# Swaps in an antibody Fv against a Burkholderia RNA-binding protein

Target, an RNA-binding protein from an unclassified Burkholderia (possibly one domain of it): MLLLQPVEDTVSDEDIQGFLSRYGFPPFVSIERMAGAGIRPAVLLGFHDLQPEALRTLQARIHHVFWNGHTIDAITVQHAWLSDYRDALS

Starting Fv, numbered sequentially along each chain: VH: EVQLQQSGPELVKPGASVKISCKASGYEINSYLMNWVKQSPEKSLEWIGEMFPILGYATYNQNFKAKATLTVDQSSSTAYMQLKSLTSEDSAVYYCARYSGLDSGSELRGFDVWGTGTTVTVSS VL: DIQMTQSPASLSASVGATVTITCRTSENINNKLAWYQQRQGKSPQLLVYAADNLEDGVPSRFSGSGSGTQYSLKINSLQSEDVARYYCQHYSMLPSTFGGGTQLEIK

In silico complex, binder last:
């Protein structure tokens, strides 16, 4: 899973895909938009069968790139962490 | 030792196709991106495209979209590039190159391992 | 596409000299810049990555510097074995592009 922030609600899925494709990412297969009170909006992206080292390499291409008016933070996140995080929110 | 062993030289006629192999050893091919580069007789280097071996997903330089097809055979740890409709302008040395992972400081290393090179000569 | 302007195209210097090769980019490449050495008849070899990081096994007389759109490769105490063609490359946005190369000779 890849977390990008900030990504504002007005940025389309197609715009995100276009940005990532310029840096060699395959198409994402899932997107979850995360808005937080006082926290910058983010997107959480899933990729089909992407090896962790390959994802880390692609993340390093885009981390701190200036895009759409913002410097982008890109963070790799494990599935197990997401399950625990979501369970804690319920 | 990490190595990329390429297939031998090719002498072909205009209009033909060739398929160049790049066998990876000393690392897991699915963990790194594989790139391809053309070196002209004038020694200029031009990026052709890159391949995700586990996905079979390739991204191409627009100049090579009609010329090159990148594939991989995961079971033999071998990447391939097919060049079609060859002309004399395709005569060059072709390299595969591994796009490296991160160093200990989280820095990308560019193309840290290059293949042995494959000379393609298109005869008139 | 990001344009890479490498200079000089050729360079001749004596053993023991210090030489500098430059690479200018049309856009900021976030220090995603590499230098390669290609000896005659051989594959390119990585010398420097991320603008100023020396690849393992490369002699310390090689160094990289620069940021943004201006980068340099410096060779101190030039040796006869350094006769080669040198290339810069960005590996930021696709397509990756290379400088035109610099042929280094000993005079």
């Amino acid at each position: 899973m890849l977390l990008l922030q900030p990504v504002e609600d007005t940025v389309s899925d197609e715009d995100i895909q276009g940005f990532l494709s310029r840096y060699g990412f395959p198409p994402f297969v899932s997107i979850e938009r995360m808005a937080g009170a006082g926290i910058r909006p983010a997107v959480l992206l899933g990729f089909h069968d992407l090896q962790p080292e390959a994802l880390r390499t692609l993340q390093a291409r885009i981390h701190h790139v200036f895009w759409n008016g913002h410097t982008i933070d890109a963070i790799t996140v494990q599935h197990a962490w997401l399950s625990d995080y979501r369970d804690a929110l319920s | 030792e990490v190595q990329l062993q390429q297939s031998g030289p090719e002498l072909v006629k205009p209009g033909a196709s060739v398929k160049i192999s790049c066998k990876a050893s000393g690392y897991e091919i699915n963990s790194y991106l594989m790139n391809w580069v053309k070196q002209s007789p004038e020694k200029s280097l031009e990026w052709i495209g890159e391949m995700f071996p586990i996905l079979g997903y390739a991204t191409y330089n627009q100049n090579f979209k009609a010329k090159a097809t990148l594939t991989v055979d995961q079971s033999s740890s071998t990447a391939y590039m097919q060049l079609k409709s060859l002309t004399s302008e395709d005569s060059a040395v072709y390299y595969c190159a591994r796009y490296s992972g991160l160093d200990s400081g989280s820095e990308l290393r560019g193309f840290d391992v290059w293949g042995t090179g494959t000379t393609v000569t298109v005869s008139s | 596409d990001i344009q890479m302007t490498q200079s000089p195209a050729s360079l001749s210097a004596s053993v023991g000299a210090t030489v500098t090769i430059t690479c200018r980019t049309s856009e900021n490449i976030n220090n995603k810049l590499a230098w390669y050495q290609q000896r005659q008849g051989k594959s390119p070899q990585l010398l420097v990555y991320a603008a100023d990081n020396l690849e393992d096994g490369v002699p310390s007389r090689f160094s990289g510097s620069g940021s943004g759109t201006q980068y340099s490769l410096k060779i101190n105490s030039l040796q006869s074995e350094d006769v080669a063609r040198y290339y810069c490359q960005h590996y930021s946005m696709l397509p990756s592009t290379f400088g035109g190369g610099t042929q280094l000779e000993i005079k």

Every structure and binding effect described here was predicted by computer, and none was measured.

## Trial 1: heavy-chain p.Tyr99Thr

Heavy-chain Tyr99, in CDR-H3, lay against target Thr57 and Arg61 and hydrogen-bonded to the arginine. With threonine in its place, the modelled interface was about as good, and the starting design remained the current lead. Thr99 made no lasting contact, but heavy-chain Leu33 now touched Thr57, perhaps compensating.

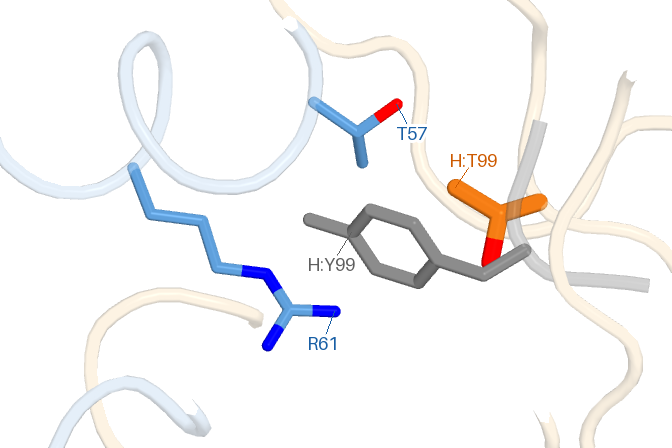
Heavy-chain p.Tyr99Thr, with the old side chain gray, the new one orange and target Thr57 and Arg61 blue. These views use one predicted model apiece and draw its polar contacts as dashes; some don't hold up in repeat predictions, and the text doesn't count them.

## Trial 2: heavy-chain p.Ile54His

Histidine replaced heavy-chain Ile54, a CDR-H2 residue resting on target Gln51. The modelled interface improved, and this became the current lead. His54 kept that contact and also reached target Asp49, hydrogen-bonding to its backbone. This polar loop probably suited a side chain able to form hydrogen bonds, which isoleucine cannot.

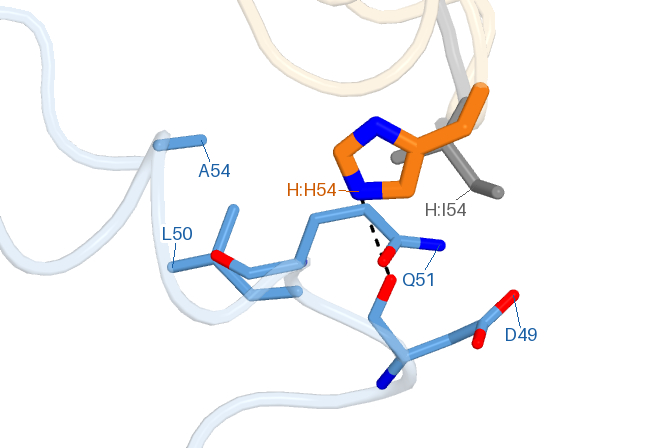
Heavy-chain p.Ile54His beside target Asp49 and Gln51.

## Trial 3: light-chain p.Leu94Asp

In CDR-L3, light-chain Leu94 touched target Tyr23 and Gly24 and shared a backbone-to-backbone hydrogen bond with Arg22. The swap to aspartate was expected to hurt and was dropped. The hydrogen bond survived but the packing vanished, suggesting that a short, charged side chain could not replace leucine's nonpolar surface.

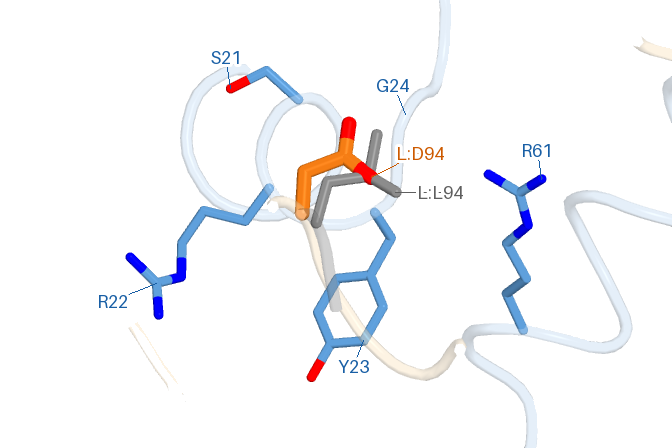
Light-chain p.Leu94Asp beside target Arg22, Tyr23 and Gly24.

## Trial 4: heavy-chain p.Leu55Ile

Heavy-chain Leu55, in CDR-H2, met target Pro26 and Asp49. Exchanging it for isoleucine made little predicted difference, so leucine stayed. The isomer touched the same two residues, and the position of the branch seemed unimportant.

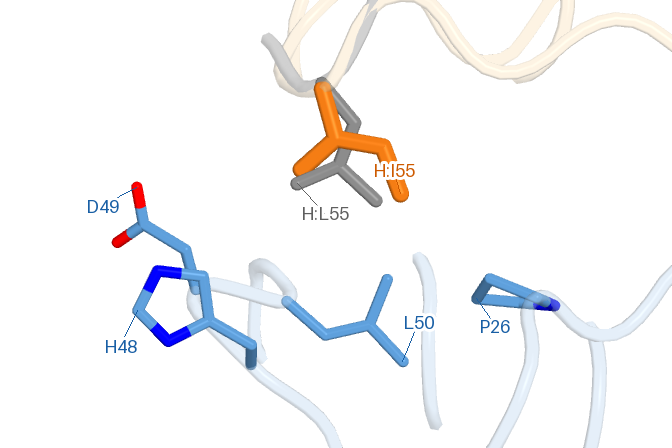
Heavy-chain p.Leu55Ile near target Pro26 and Asp49.

## Trial 5: heavy-chain p.Phe52Leu

Heavy-chain Phe52, also in CDR-H2, contacted target Pro26, Leu50, Ala54 and Leu58. Leucine here was expected to help, and it joined His54 in the current lead. Leu52 touched only Pro26, while heavy-chain Leu33 gained target Thr57 and heavy-chain Tyr57 gained target Phe25. Removing the ring may have let these neighbours settle closer.

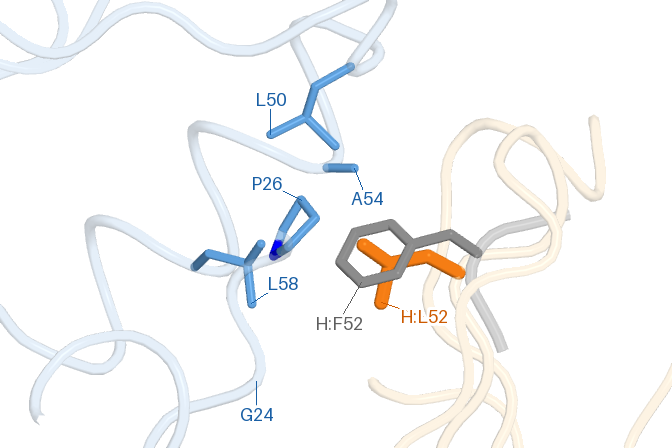
Heavy-chain p.Phe52Leu among target Pro26, Leu50, Ala54 and Leu58.

## Trial 6: heavy-chain p.Tyr57Glu and light-chain p.Asn30His

Heavy-chain Tyr57, in CDR-H2, covered target Phe25, Pro26 and Pro27, while light-chain Asn30, in CDR-L1, only grazed target His63, His64 and Val65. With glutamate and histidine respectively, the modelled interface deteriorated, and neither was kept. His30 leaned on Val65, but Glu57 scarcely reached Pro26. Aromatic rings stack well on prolines, so losing tyrosine was a plausible cause, though the pairing left that unproven.

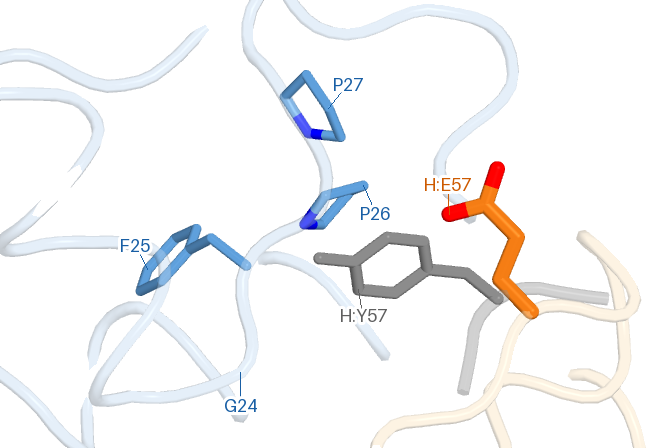
Heavy-chain p.Tyr57Glu beside target Phe25, Pro26 and Pro27.

## Trial 7: heavy-chain p.Ser100Gln

Heavy-chain Ser100, in CDR-H3, just brushed target Thr57. Glutamine was expected to hurt, so the current lead stood. Gln100 found no stable partner, and its extra length may have been awkward so near the target helix.

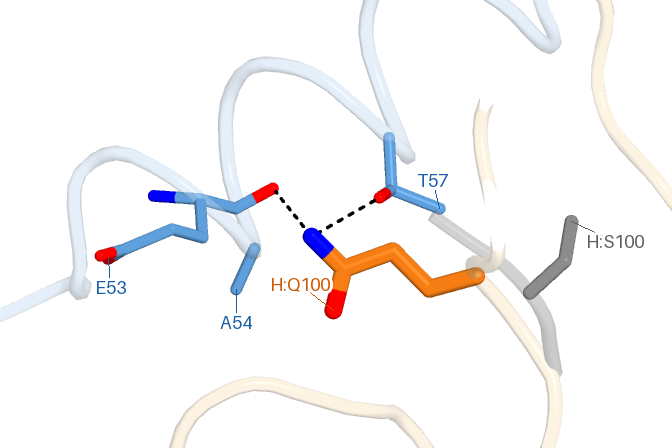
Heavy-chain p.Ser100Gln near target Thr57.

## Trial 8: light-chain p.Leu94Trp

Light-chain Leu94, now nestled against target Arg22 and Tyr23, was swapped for tryptophan. The modelled interface deteriorated sharply, and leucine was retained. Trp94 kept those contacts and the backbone bond, and added target Arg61. However, heavy-chain Ser31 and Leu33 lost their hold on target Glu53 and Thr57, and heavy-chain His54 lost its bond to Asp49. The bulky ring may have shifted the whole Fv.

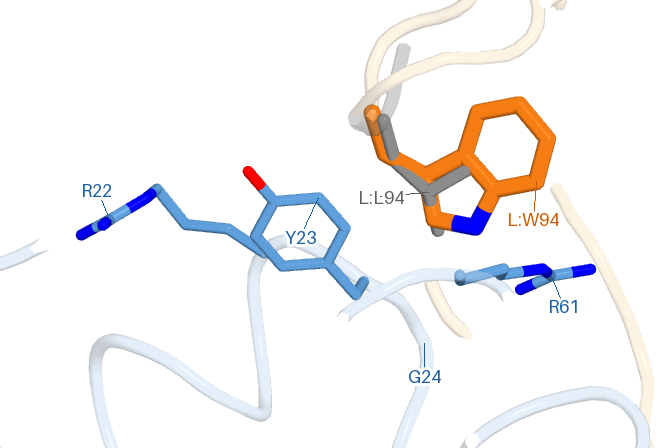
Light-chain p.Leu94Trp near target Arg22, Tyr23 and Arg61.

## Trial 9: heavy-chain p.Leu55Val

This trial shortened heavy-chain Leu55, still touching target Pro26 and Asp49, to valine. The modelled interface held roughly steady, and the swap was not adopted. Val55 contacted target Leu50 instead, and heavy-chain His54 lost its bond to Asp49. The position appeared tolerant of different aliphatic shapes.

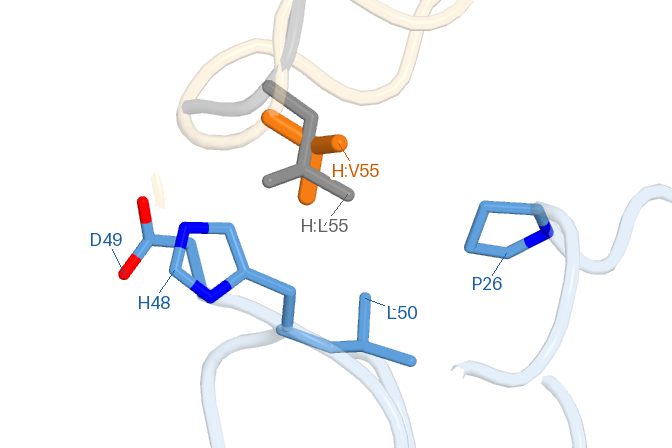
Heavy-chain p.Leu55Val near target Pro26, Asp49 and Leu50.

## Trial 10: heavy-chain p.Leu108Phe

In CDR-H3, heavy-chain Leu108 sat on target Thr57, Ala60 and Arg61. Phenylalanine was expected to hurt and was set aside. It touched only Ala60, heavy-chain Tyr99 lost its bond to Arg61, and heavy-chain His54 moved from target Asp49 toward Leu50 and Gln51. A rigid ring probably fitted this helix face less well than leucine.

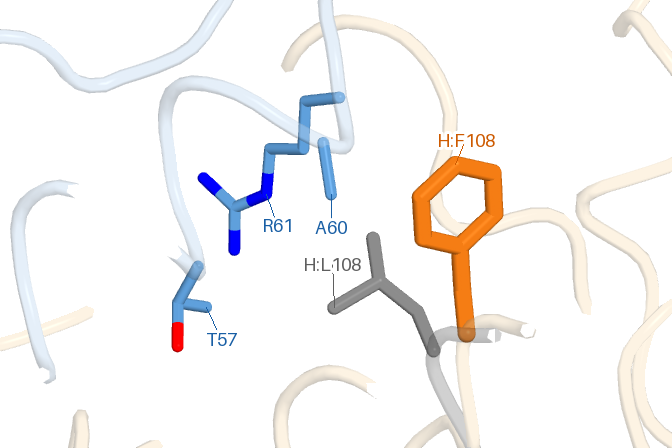
Heavy-chain p.Leu108Phe beside target Thr57, Ala60 and Arg61.

## Trial 11: heavy-chain p.Leu52Tyr

Heavy-chain Leu52, whose only partner was target Pro26, became tyrosine. The modelled interface deteriorated, so Leu52 stayed. Tyr52 reached target Leu50 and Ala54 and bonded to the Gln51 backbone, and its neighbours gained hydrogen bonds too, but heavy-chain Leu33 lost target Thr57. As with phenylalanine, a ring here may have obstructed nearby packing despite making more contacts itself.

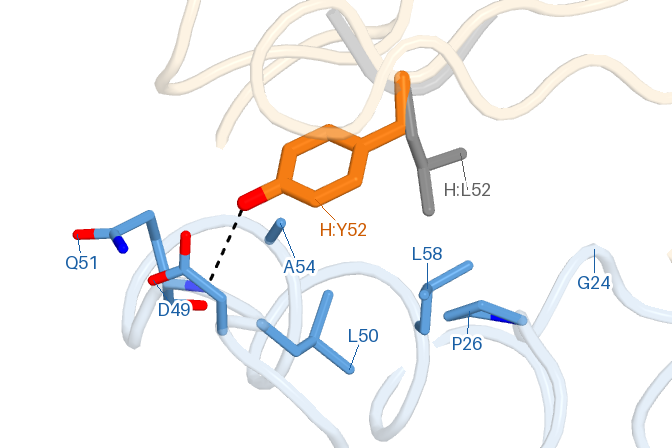
Heavy-chain p.Leu52Tyr among target Pro26, Leu50, Gln51 and Ala54.

## Trial 12: light-chain p.Ser92Thr

Light-chain Ser92, in CDR-L3, lay at the fringe of target Tyr23 and Arg61. Threonine was expected neither to help nor to hurt, and was not kept. It remained just as peripheral, its extra methyl apparently finding little to touch. Heavy-chain Leu33 lost target Thr57 here too, so that contact alone could not explain the outcomes.

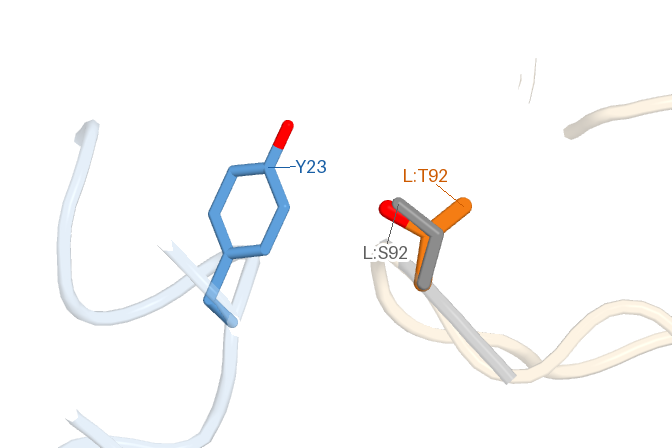
Light-chain p.Ser92Thr near target Tyr23.

## Trial 13: heavy-chain p.Tyr99Phe and p.Ser100Gly

Heavy-chain Tyr99 touched target Thr57 and Arg61, bonding to the latter, while Ser100 skimmed Thr57. With phenylalanine and glycine respectively, the modelled interface improved, and both entered the current lead. Phe99 preserved the packing without the hydrogen bond, and the Gly100 backbone bonded to Thr57. Heavy-chain Leu33 gained target Ala54, while heavy-chain Leu108 left Thr57. Glycine may have let the loop approach the helix, but neither swap was tested alone.

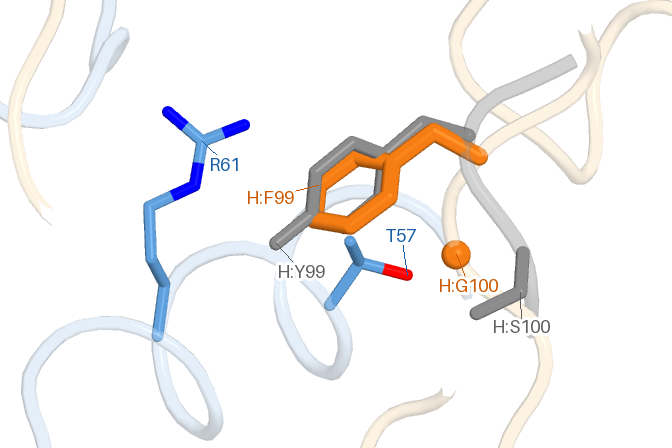
Heavy-chain p.Tyr99Phe and p.Ser100Gly beside target Thr57 and Arg61.

## Trial 14: heavy-chain p.Ser31Tyr and p.Leu55Ile

Heavy-chain Ser31, in CDR-H1, touched target Glu53, and Leu55 now contacted target Pro26, Asp49 and Leu50. Tyrosine and isoleucine together left the modelled interface much as it was, and the current lead stood. Ile55 kept the same partners, while Tyr31 added target Gln51, a polar surface that perhaps offered a ring little.

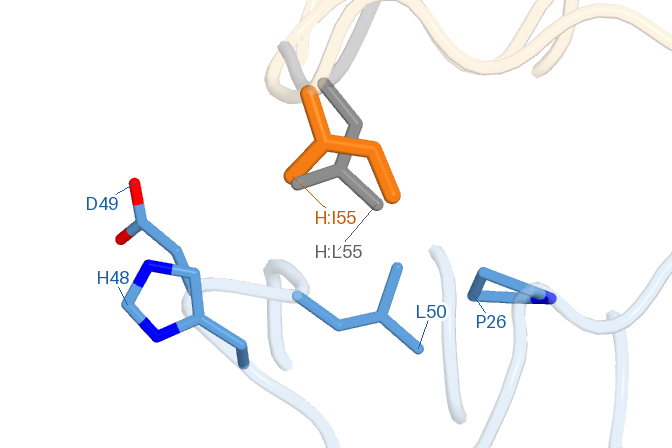
Heavy-chain p.Leu55Ile near target Pro26, Asp49 and Leu50.

## Trial 15: heavy-chain p.Leu33His and p.Tyr57Val

Heavy-chain Leu33, in CDR-H1, rested on target Ala54 and Thr57, and heavy-chain Tyr57 on target Pro26 and Pro27. Swapping them for histidine and valine was expected to hurt considerably, and both were discarded. His33 touched target Leu58 instead, Val57 had no lasting contact, and heavy-chain Leu52 lost Pro26. Disturbing two nonpolar patches probably explained the decline, though each swap's share was unknown.

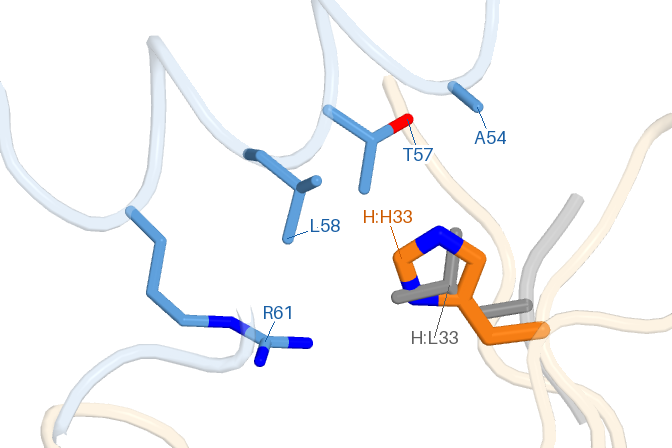
Heavy-chain p.Leu33His near target Ala54, Thr57 and Leu58.

## Trial 16: heavy-chain p.Leu108Arg and light-chain p.Asn30Ser

Heavy-chain Leu108 lay on target Ala60 and Arg61, while light-chain Asn30 now bonded to the target His63 backbone and touched Val65. With arginine and serine, the modelled interface deteriorated markedly, and neither was adopted. Arg108 moved to target Thr57 and the Arg56 backbone, Ser30 lost contact, and heavy-chain Gly100 lost its bond to Thr57. Positive charge near two target arginines, serine's shorter reach, or both could have been responsible.

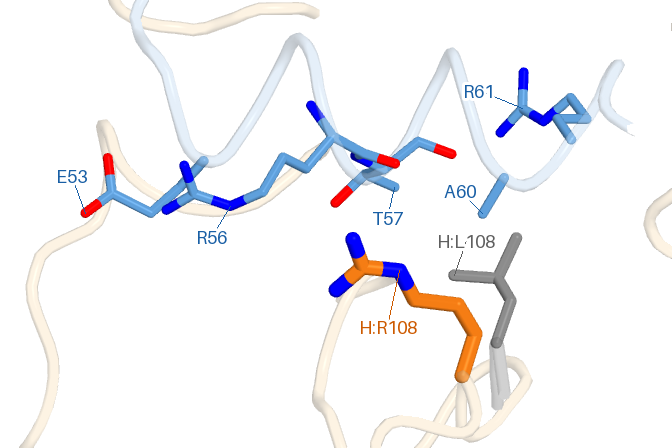
Heavy-chain p.Leu108Arg near target Arg56, Thr57, Ala60 and Arg61.

## Trial 17: heavy-chain p.Asn30His

Heavy-chain Asn30, in CDR-H1, made glancing contact with target Gln51. Histidine brought no clear predicted change, so asparagine stayed. His30 sat more firmly on Gln51, but this peripheral contact seemed to add little.

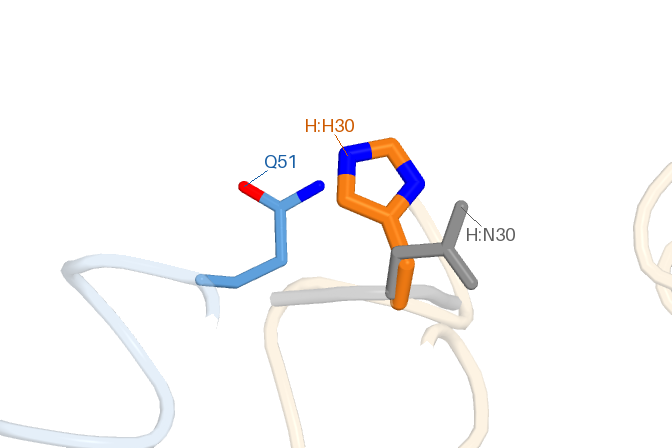
Heavy-chain p.Asn30His beside target Gln51.

## The final design

The best design, from trial 13, carried heavy-chain p.Phe52Leu, p.Ile54His, p.Tyr99Phe and p.Ser100Gly. Its modelled interface was confidently predicted and had improved greatly over the start.

Final Fv: VH: EVQLQQSGPELVKPGASVKISCKASGYEINSYLMNWVKQSPEKSLEWIGEMLPHLGYATYNQNFKAKATLTVDQSSSTAYMQLKSLTSEDSAVYYCARFGGLDSGSELRGFDVWGTGTTVTVSS VL: DIQMTQSPASLSASVGATVTITCRTSENINNKLAWYQQRQGKSPQLLVYAADNLEDGVPSRFSGSGSGTQYSLKINSLQSEDVARYYCQHYSMLPSTFGGGTQLEIK

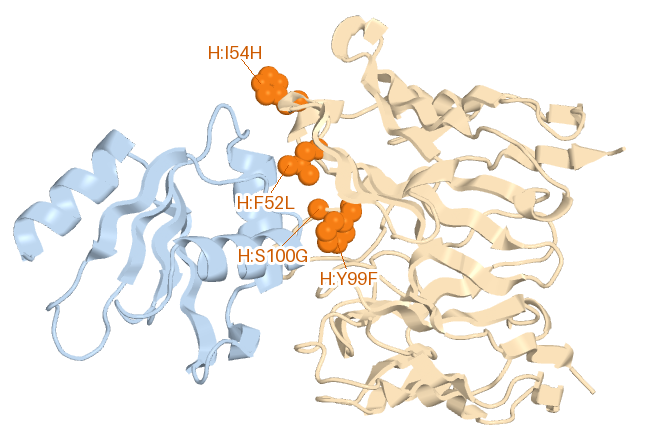
The whole final complex, with the target pale blue, the binder pale orange and side chains differing from the start as orange spheres.

## What this target wants from a binder

Along the target's Ala54 to Arg61 helix, the predictions favored heavy-chain Leu108 and the Phe99–Gly100 pair. Heavy-chain Leu33 also packed there, and heavy-chain Glu50, never varied, formed a salt bridge with Arg61.

Around target Pro26 and Pro27, they favored leucine at heavy-chain 52 and accepted leucine, isoleucine or valine at 55. The ring at heavy-chain 57 looked worth keeping, though it was only replaced in paired swaps. The target's Asp49 to Gln51 loop suited a hydrogen-bonding histidine at heavy-chain 54.

Target Arg22 and Tyr23 suited a medium-sized nonpolar residue, light-chain Leu94. Light-chain Asn30 and Lys32 bonded to the backbones of target His63 and Ala60, though their individual value was untested.

The predictions disfavored rings at heavy-chain 52 and 108, glutamine at heavy-chain 100, and aspartate or tryptophan at light-chain 94. Overall, they favored side chains sized to fit over larger ones that merely touched more.